# Mutating a nanobody against a Roseateles glutaredoxin domain

The starting design is a nanobody (VHH) directed against a glutaredoxin domain-containing protein from Roseateles. All structures and changes in binding described here come from computation rather than measurement.

Target sequence: MAWRELWPLLAIVAVVWGLSTWARQGLHEGQAQSLRERAKPGDIVMLSSRSCAYCSQAREWFEAERIPYAECFIESNAQCAQRFRETLAQGTPTFLVRGQVIVGLDRARMVALLEQAGAVQR

Starting nanobody: EVQLVESGGGLVQPGRSLTLSCAASGFTYDDTYQGWYRQAPGKQRELVAAIRLTSIYYADSVKGRFTISRDNAKNSIYLQMNSLRPEDTALYYCARHVPSGGTSYLVWGQGTQVTVSS

Computed backbone of the complex, before any changes:
């Protein structure tokens, strides 16, 4: 099949892919802003593993967006390992958000949890 | 939305038995961890027993006395508590993981009180 006949279709797929990724990044920036405004020290605790790629990605995002969080590693911290076992989670990262347990980085649920406690009365 | 309701708590004498039940309403998932926790006055909540598929966990303090079981048709888990001791006195909660778009979160019941006293 000649690449000239496939090239327009590939270009459309690339443009759709690029627009979709760009829109998702904008959503994540808005979520980061909400978390920065609402999270207090101690609100977000990441139960982490040193060899966990998703843990590294989450850490990089929290650091880059300057969101208050704490991290502990289940391999080297017995209290962290105990807290992790008590969540019944099957993997890391596992987040404790004001005591509520979320497995994986669910930005929307984190925002929702912090908004419930921080709702402004009108 | 998943809601969990515990029942079966009460006042019993040491050495007696109780069965706790936890019924889930709403959408359920067979392959998630479900478990029983307890919180005694002045202490932190602790995991007592958990079940996922064929995997079962018990805390050392209850092994051989407590049995967790599951009835998928009734969307329920149970905790059979035998040879009860005063130190088992606590508010007992059930909990389970609920999937949410590739992630999950833990949902809790309101709790049922178990008191073991002469």
């Amino acid at each position: 099949m000649a690449w000239r006949e496939l090239w327009p279709l590939l270009a459309i797929v690339a443009v759709v892919w690029g627009l979709s990724t760009w829109a998702r990044q904008g959503l994540h920036e808005g979520q980061a802003q909400s978390l920065r405004e609402r999270a207090k020290p101690g609100d977000i605790v990441m139960l982490s593993s040193r060899s966990c790629a998703y843990c590294s990605q989450a850490r990089e995002w929290f650091e880059a967006e300057r969101i208050p969080y704490a991290e502990c590693f289940i391999e080297s911290n017995a209290q962290c390992a105990q807290r992790f076992r008590e969540t019944l989670a099957q993997g890391t990262p596992t987040f404790l958000v004001r005591g509520q347990v979320i497995v994986g980085l669910d930005r929307a649920r984190m925002v929702a949890l912090l908004e419930q406690a921080g709702a402004v009365q009108r | 939305e998943v809601q969990l309701v515990e029942s079966g708590g009460g006042l019993v004498q040491p050495g007696r038995s109780l069965t706790l039940s936890c019924a889930a309403s709403g959408f359920t998932y067979d392959d998630t961890y479900q478990g029983w926790y307890r919180q005694a006055p002045g202490k932190q909540r602790e995991l007592v027993a958990a079940i996922r598929l064929t995997s079962i966990y018990y805390a050392d303090s209850v092994k051989g006395r407590f049995t967790i079981s599951r009835d998928n048709a009734k969307n329920s888990i149970y905790l059979q508590m035998n040879s009860l001791r005063p130190e088992d006195t606590a508010l007992y909660y059930c909990a389970r993981h609920v999937p949410s778009g590739g992630t999950s979160y833990l949902v809790w019941g309101q709790g049922t009180q178990v008191t073991v006293s002469s």

Residues are numbered sequentially along each chain, without an antibody numbering scheme.

The binder covers two neighbouring patches. At the first, its Y33, Y37, L47, A50 and H97 gather around target L88, while its R52 hydrogen-bonds to target Q90. At the second, its CDR3 loop runs along a target strand, pairing with the backbone of V101 and V103 and reaching target G104, D106 and R109.

Each variant is made from the best design so far, called the template, and compared with it.

## S100W

Binder S100, in CDR3, only grazes target D106 and R109. As a result of S100W, predicted affinity increases, and this variant becomes the template. The tryptophan merely brushes D106, so the contacts do not explain the gain.

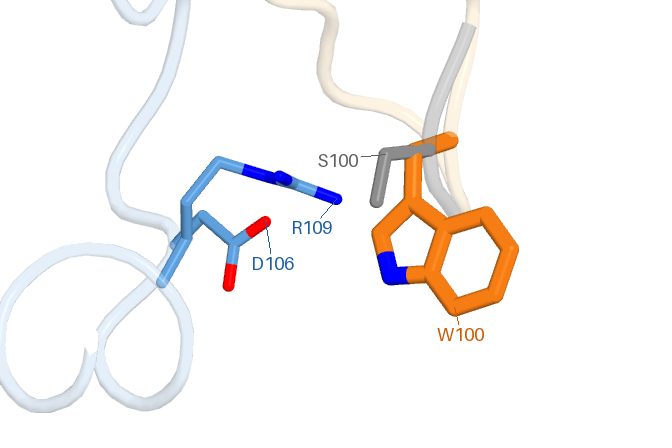
S100W near target D106 and R109, with the old side chain gray, the new one orange and target residues blue. Each close-up shows one of several predicted models, with close polar atoms joined by dashes; only those that persist from model to model count as bonds in the text.

## D31N

Binder D31, in CDR1, makes glancing contact with target Q90. The D31N variant looks like a far worse binder than the template in the prediction. It has no reliable placement on the target, leaving it unclear why removing a peripheral charge costs so much.

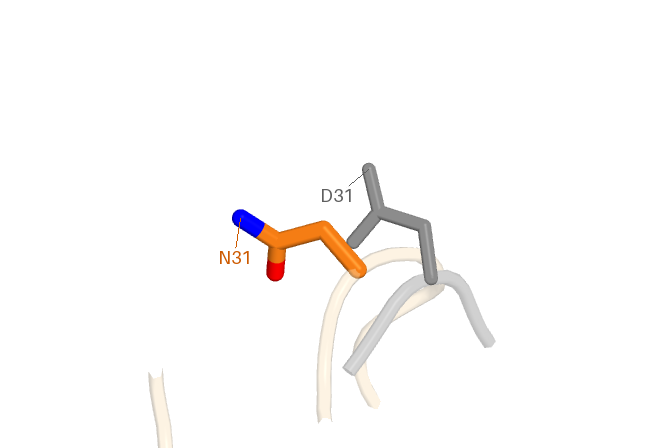
D31N overlaid on the template's pose, with no target residue near enough to draw.

## T103Y

Binder T103, in CDR3, rests against target G104 and D106. The computed annotation for T103Y is strongly affinity-reducing. No convincing complex emerges, perhaps because an aromatic ring cannot fit where threonine lies close to the target loop.

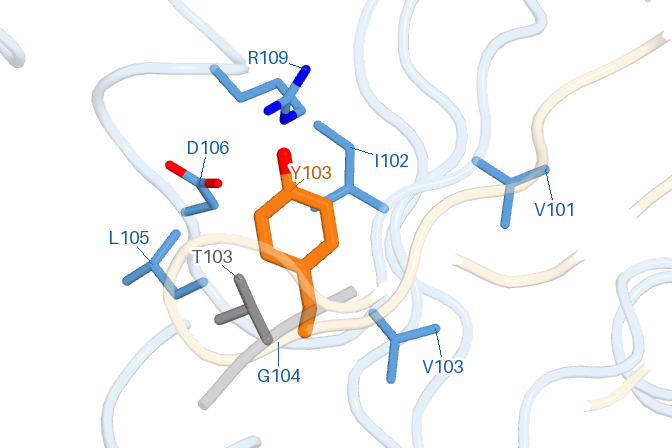
T103Y overlaid on the template's pose, beside target V101 through D106 and R109.

## Q34S

Binder Q34, in CDR1, just reaches target L88. Where Q34S is made, expected affinity drops steeply, and the binding position becomes uncertain. So faint a contact hardly explains this, though glutamine may help support the nanobody's own loops.

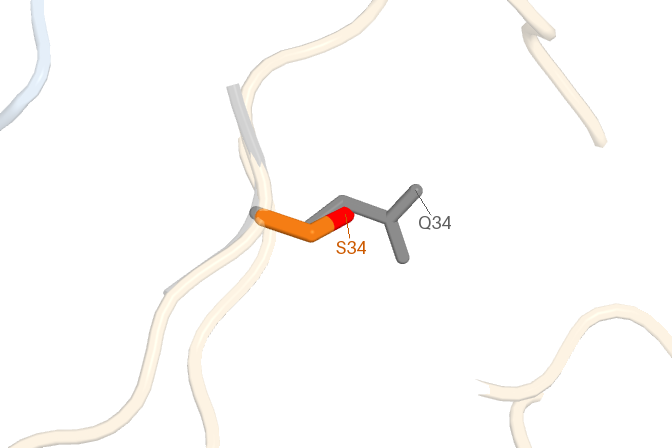
Q34S superimposed on the template's pose, with no target residue within drawing range.

## H97R

Binder H97, in CDR3, hydrogen-bonds to the backbone of target T87 and L88 and presses against L88 and A89. The modelled affinity conferred by H97R trails far behind the template's. The variant finds no dependable pose, and a long, charged arginine probably cannot reproduce the compact ring's bonding geometry.

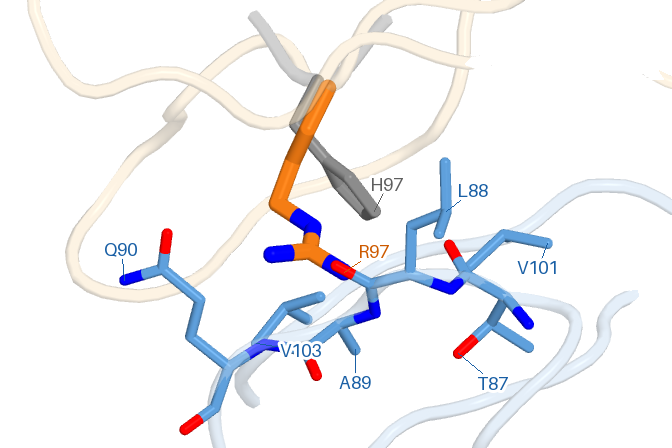
H97R overlaid on the template's pose, with target T87 through Q90, V101 and V103.

## D31N, Y33W and I56T

In the binder's CDR1, D31 grazes target Q90 and Y33 lies against target L88 and Q90. Binder I56, in CDR2, has no consistent target contact. Computed scoring places the combination of D31N, Y33W and I56T above the template, and all three are carried forward.

N31 and W33 keep their predecessors' partners, and T56 still makes no lasting contact. Elsewhere, target R122 is no longer close to the like-charged binder R45 and loses its packing with binder Y93. A broader ring over L88 or reduced repulsion could help, but no single mutation can take the credit. Notice that D31N, very damaging alone, is accepted in this company.

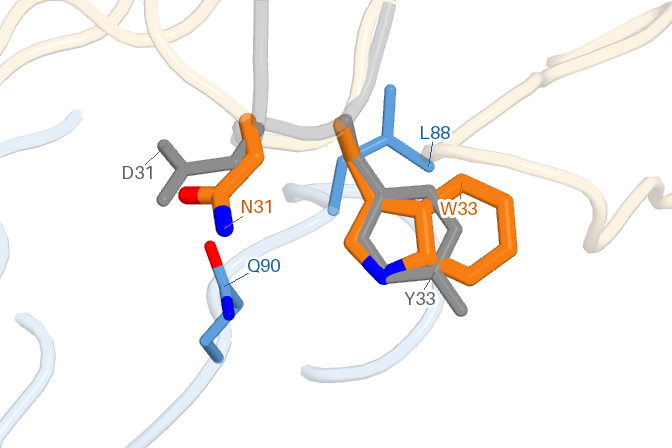
Y33W and D31N beside target L88 and Q90.

## W100R, S104G and Y105I

In the binder's CDR3, W100 brushes target D106, S104 pairs backbones with target V103, and Y105 leans on target R109. As a result of W100R, S104G and Y105I, predicted affinity decreases sharply. No trustworthy pose remains. The loop may lose both shape and packing, but this variant cannot apportion the blame.

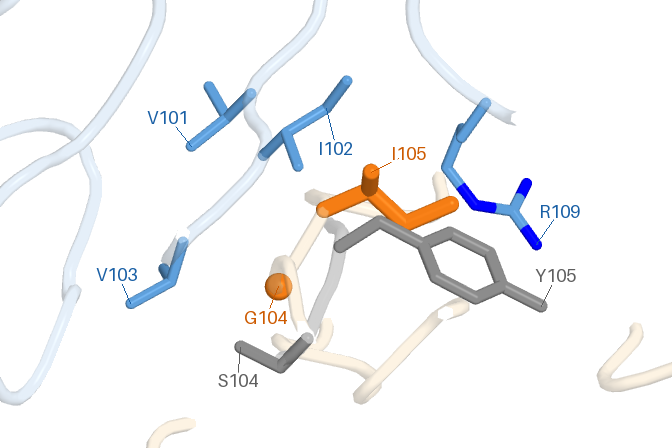
S104G and Y105I overlaid on the template's pose, with target V101 through V103 and R109.

## L106V

Binder L106, in CDR3, meets target V101 through both packing and a backbone hydrogen bond. The L106V variant looks like a much weaker binder in the model and cannot be placed with confidence. Valine suits strands and is also hydrophobic, so the likely trouble is its shorter reach or different branching.

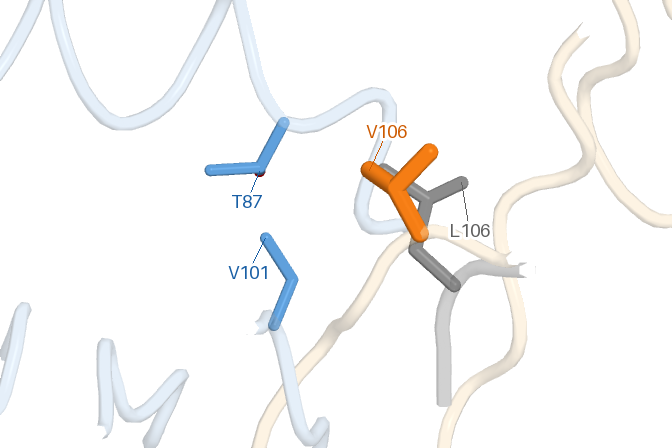
L106V superimposed on the template's pose, near target T87 and V101.

## H97R, W100R and Y105I

Binder H97 engages target T87 through A89, while binder W100 skims target D106 and binder Y105 meets target R109. The predicted annotation for H97R, W100R and Y105I together is strongly affinity-reducing. The complex is again poorly defined. H97R could be enough, given its effect on the previous template, but the other mutations may contribute.

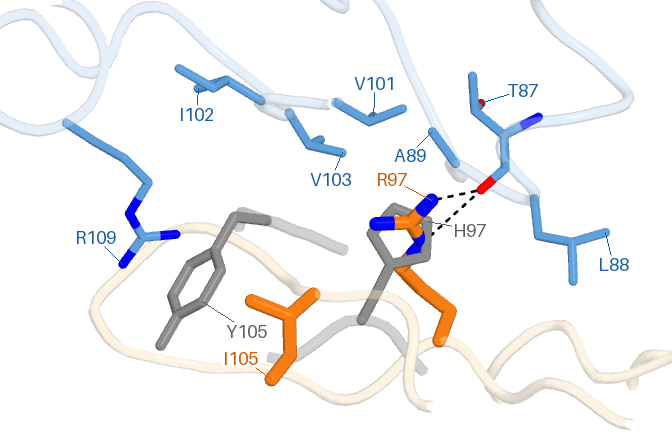
H97R and Y105I with target T87 through A89, V101 through V103 and R109.

## T103N

Binder T103 still sits against target G104 and D106. Where T103N is made, modelled affinity falls. Asparagine keeps both partners, so the contacts alone give no explanation. Its flat amide may fit the loop less snugly than branched threonine.

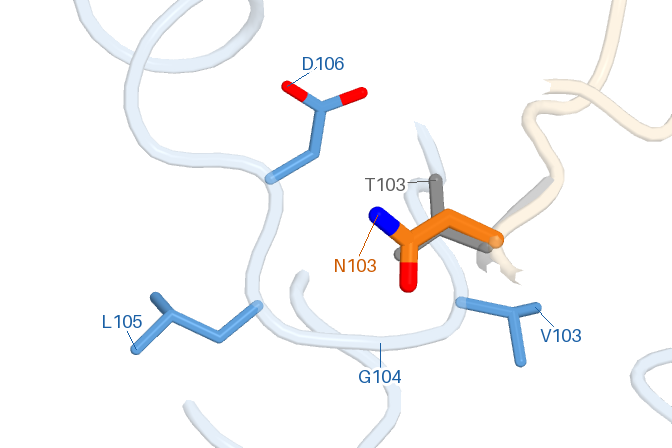
T103N beside target V103 through D106.

## T103S

T103S removes a methyl group from the same binder threonine, next to target G104 and D106. The expected affinity conferred by T103S trails that of the template. Serine retains G104 but loses its packing against D106, suggesting that a hydroxyl alone does not fill the site.

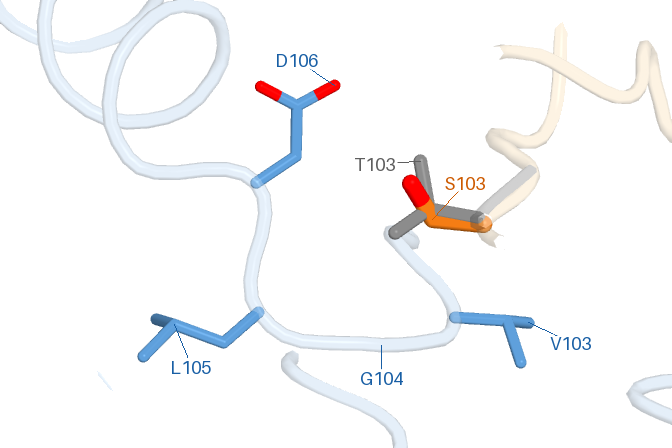
T103S alongside target V103 through D106.

## A50R

Binder A50, in CDR2, tucks against target L88. Computed scoring places A50R far below the template. Arginine still contacts L88, but binder L47 loses that residue and binder W33 loses target Q90. The larger side chain probably wedges its neighbours away from the target.

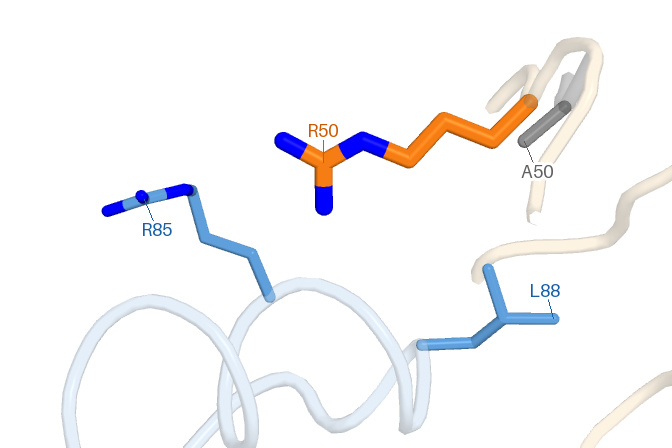
A50R near target R85 and L88.

## S104G

Binder S104 shares a backbone hydrogen bond with target V103. As a result of S104G alone, predicted affinity decreases greatly, with no reliable bound arrangement. Glycine has the atoms to make the same bond, but its flexibility may make the paired strand harder to hold in shape.

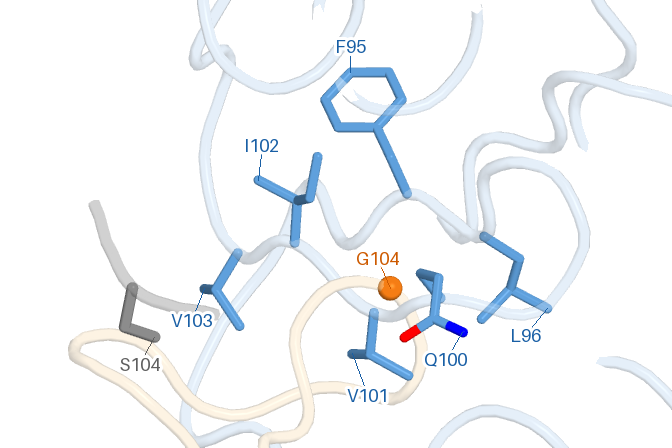
S104G overlaid on the template's pose, with target F95, L96 and Q100 through V103.

## W100S

W100S restores the binder's original serine where tryptophan lightly touches target D106. The variant looks like a better binder in the prediction and becomes the template. Serine again grazes target D106 and R109, too lightly to explain the gain. Opposite mutations have each been favored here, which suggests that the preference depends on the intervening changes at binder positions 31, 33 and 56.

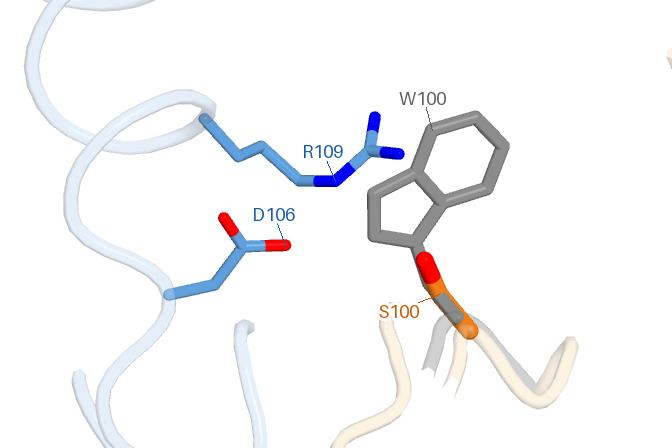
W100S near target D106 and R109.

## T103L

T103L puts a larger, nonpolar side chain where the binder's threonine meets target G104 and D106. Its computed annotation is strongly affinity-reducing. Leucine touches both residues, but the nanobody shifts on the target. With tyrosine and leucine costing more than asparagine and serine, the site appears to prefer threonine's shape and to punish extra bulk most.

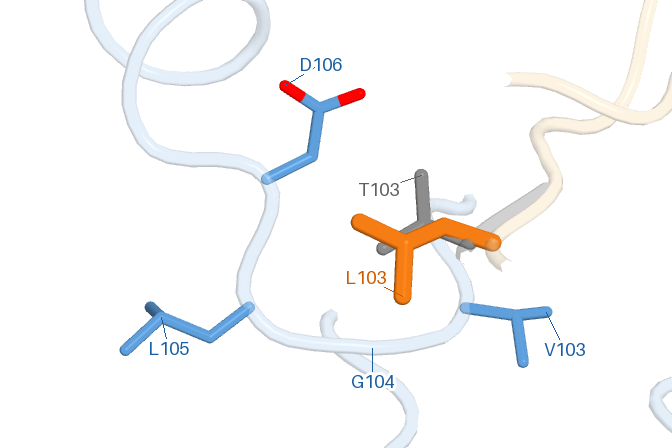
T103L next to target V103 through D106.

## H97L, Y105W and L106W

Binder H97 now hydrogen-bonds to the backbone of target T87, L88 and A89, while binder Y105 and L106 meet target R109 and V101, respectively. Where H97L, Y105W and L106W are made, expected affinity plunges.

The nanobody adopts a different pose, with L97 on target G42, W105 on target L96 and G99, and W106 on target P41 and G42. Losing histidine's polar ring while enlarging the strand residues plausibly disrupts the original fit, although the effects cannot be separated.

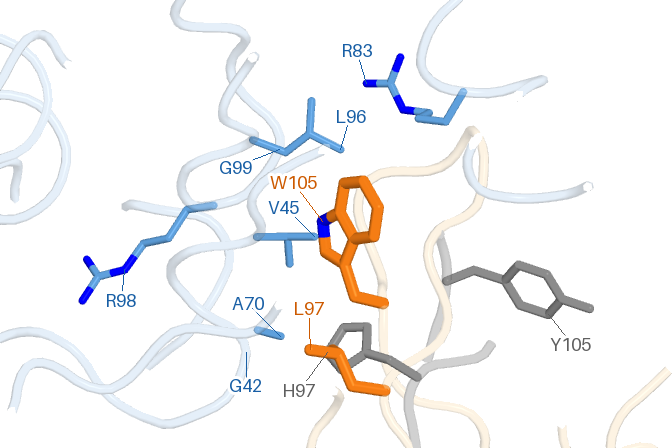
H97L and Y105W with the template overlaid on the new pose, among target residues including G42, L96 and G99.

## Y105I

Binder Y105 lies against target R109. The predicted affinity conferred by Y105I alone falls far short of the template's. Isoleucine still touches R109, so the kind of contact probably matters. An aromatic ring can attract arginine's positive charge through a cation–π interaction, which an aliphatic side chain cannot offer.

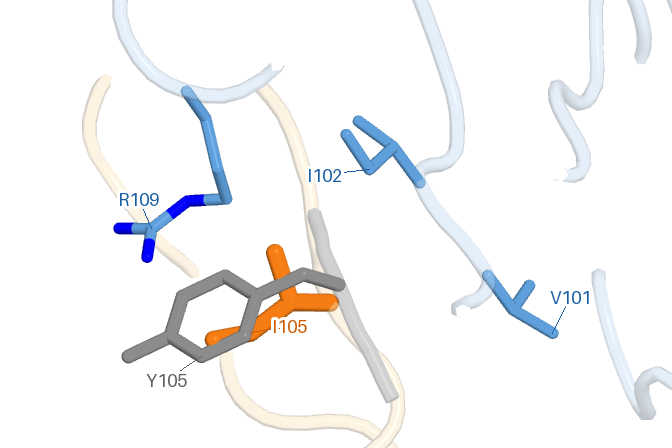
Y105I beside target V101, I102 and R109.

## The resulting design

The best design overall is the W100S variant, which differs from the start by D31N, Y33W and I56T. It is predicted to bind far better than the starting nanobody, with moderate confidence in the modelled interface.

Final sequence: EVQLVESGGGLVQPGRSLTLSCAASGFTYDNTWQGWYRQAPGKQRELVAAIRLTSTYYADSVKGRFTISRDNAKNSIYLQMNSLRPEDTALYYCARHVPSGGTSYLVWGQGTQVTVSS

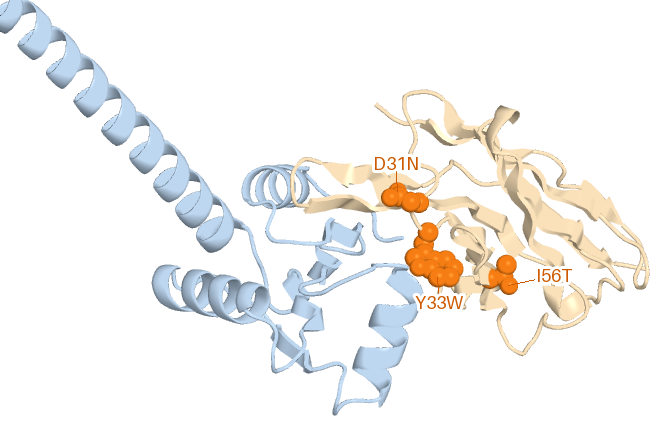
The whole final complex, with the target pale blue, the binder pale orange and side chains that differ from the start as orange spheres.

## What this target wants from a binder

Around target L88, the predictions favor a close-fitting cradle made of binder W33, Y37, L47, A50 and H97. That means aromatic rings at 33 and 37, a hydrophobic residue at 47, a small one at 50 and histidine at 97. Y37 and H97 also hydrogen-bond to the target backbone, while binder W33 and R52 cover target Q90. The evidence for W33 comes only together with N31 and T56, and in that setting serine is preferred to tryptophan at 100.

Along the target strand, the predictions favor keeping binder T103, S104, Y105 and L106. These supply a small branched side chain against target G104 and D106, a backbone stiffer than glycine's opposite target V103, an aromatic ring for target R109, and leucine's reach to target V101.

In the binder, the predictions argue against arginine at 50 or 97, extra bulk at 103, glycine at 104, isoleucine at 105, and shortening Q34 or L106.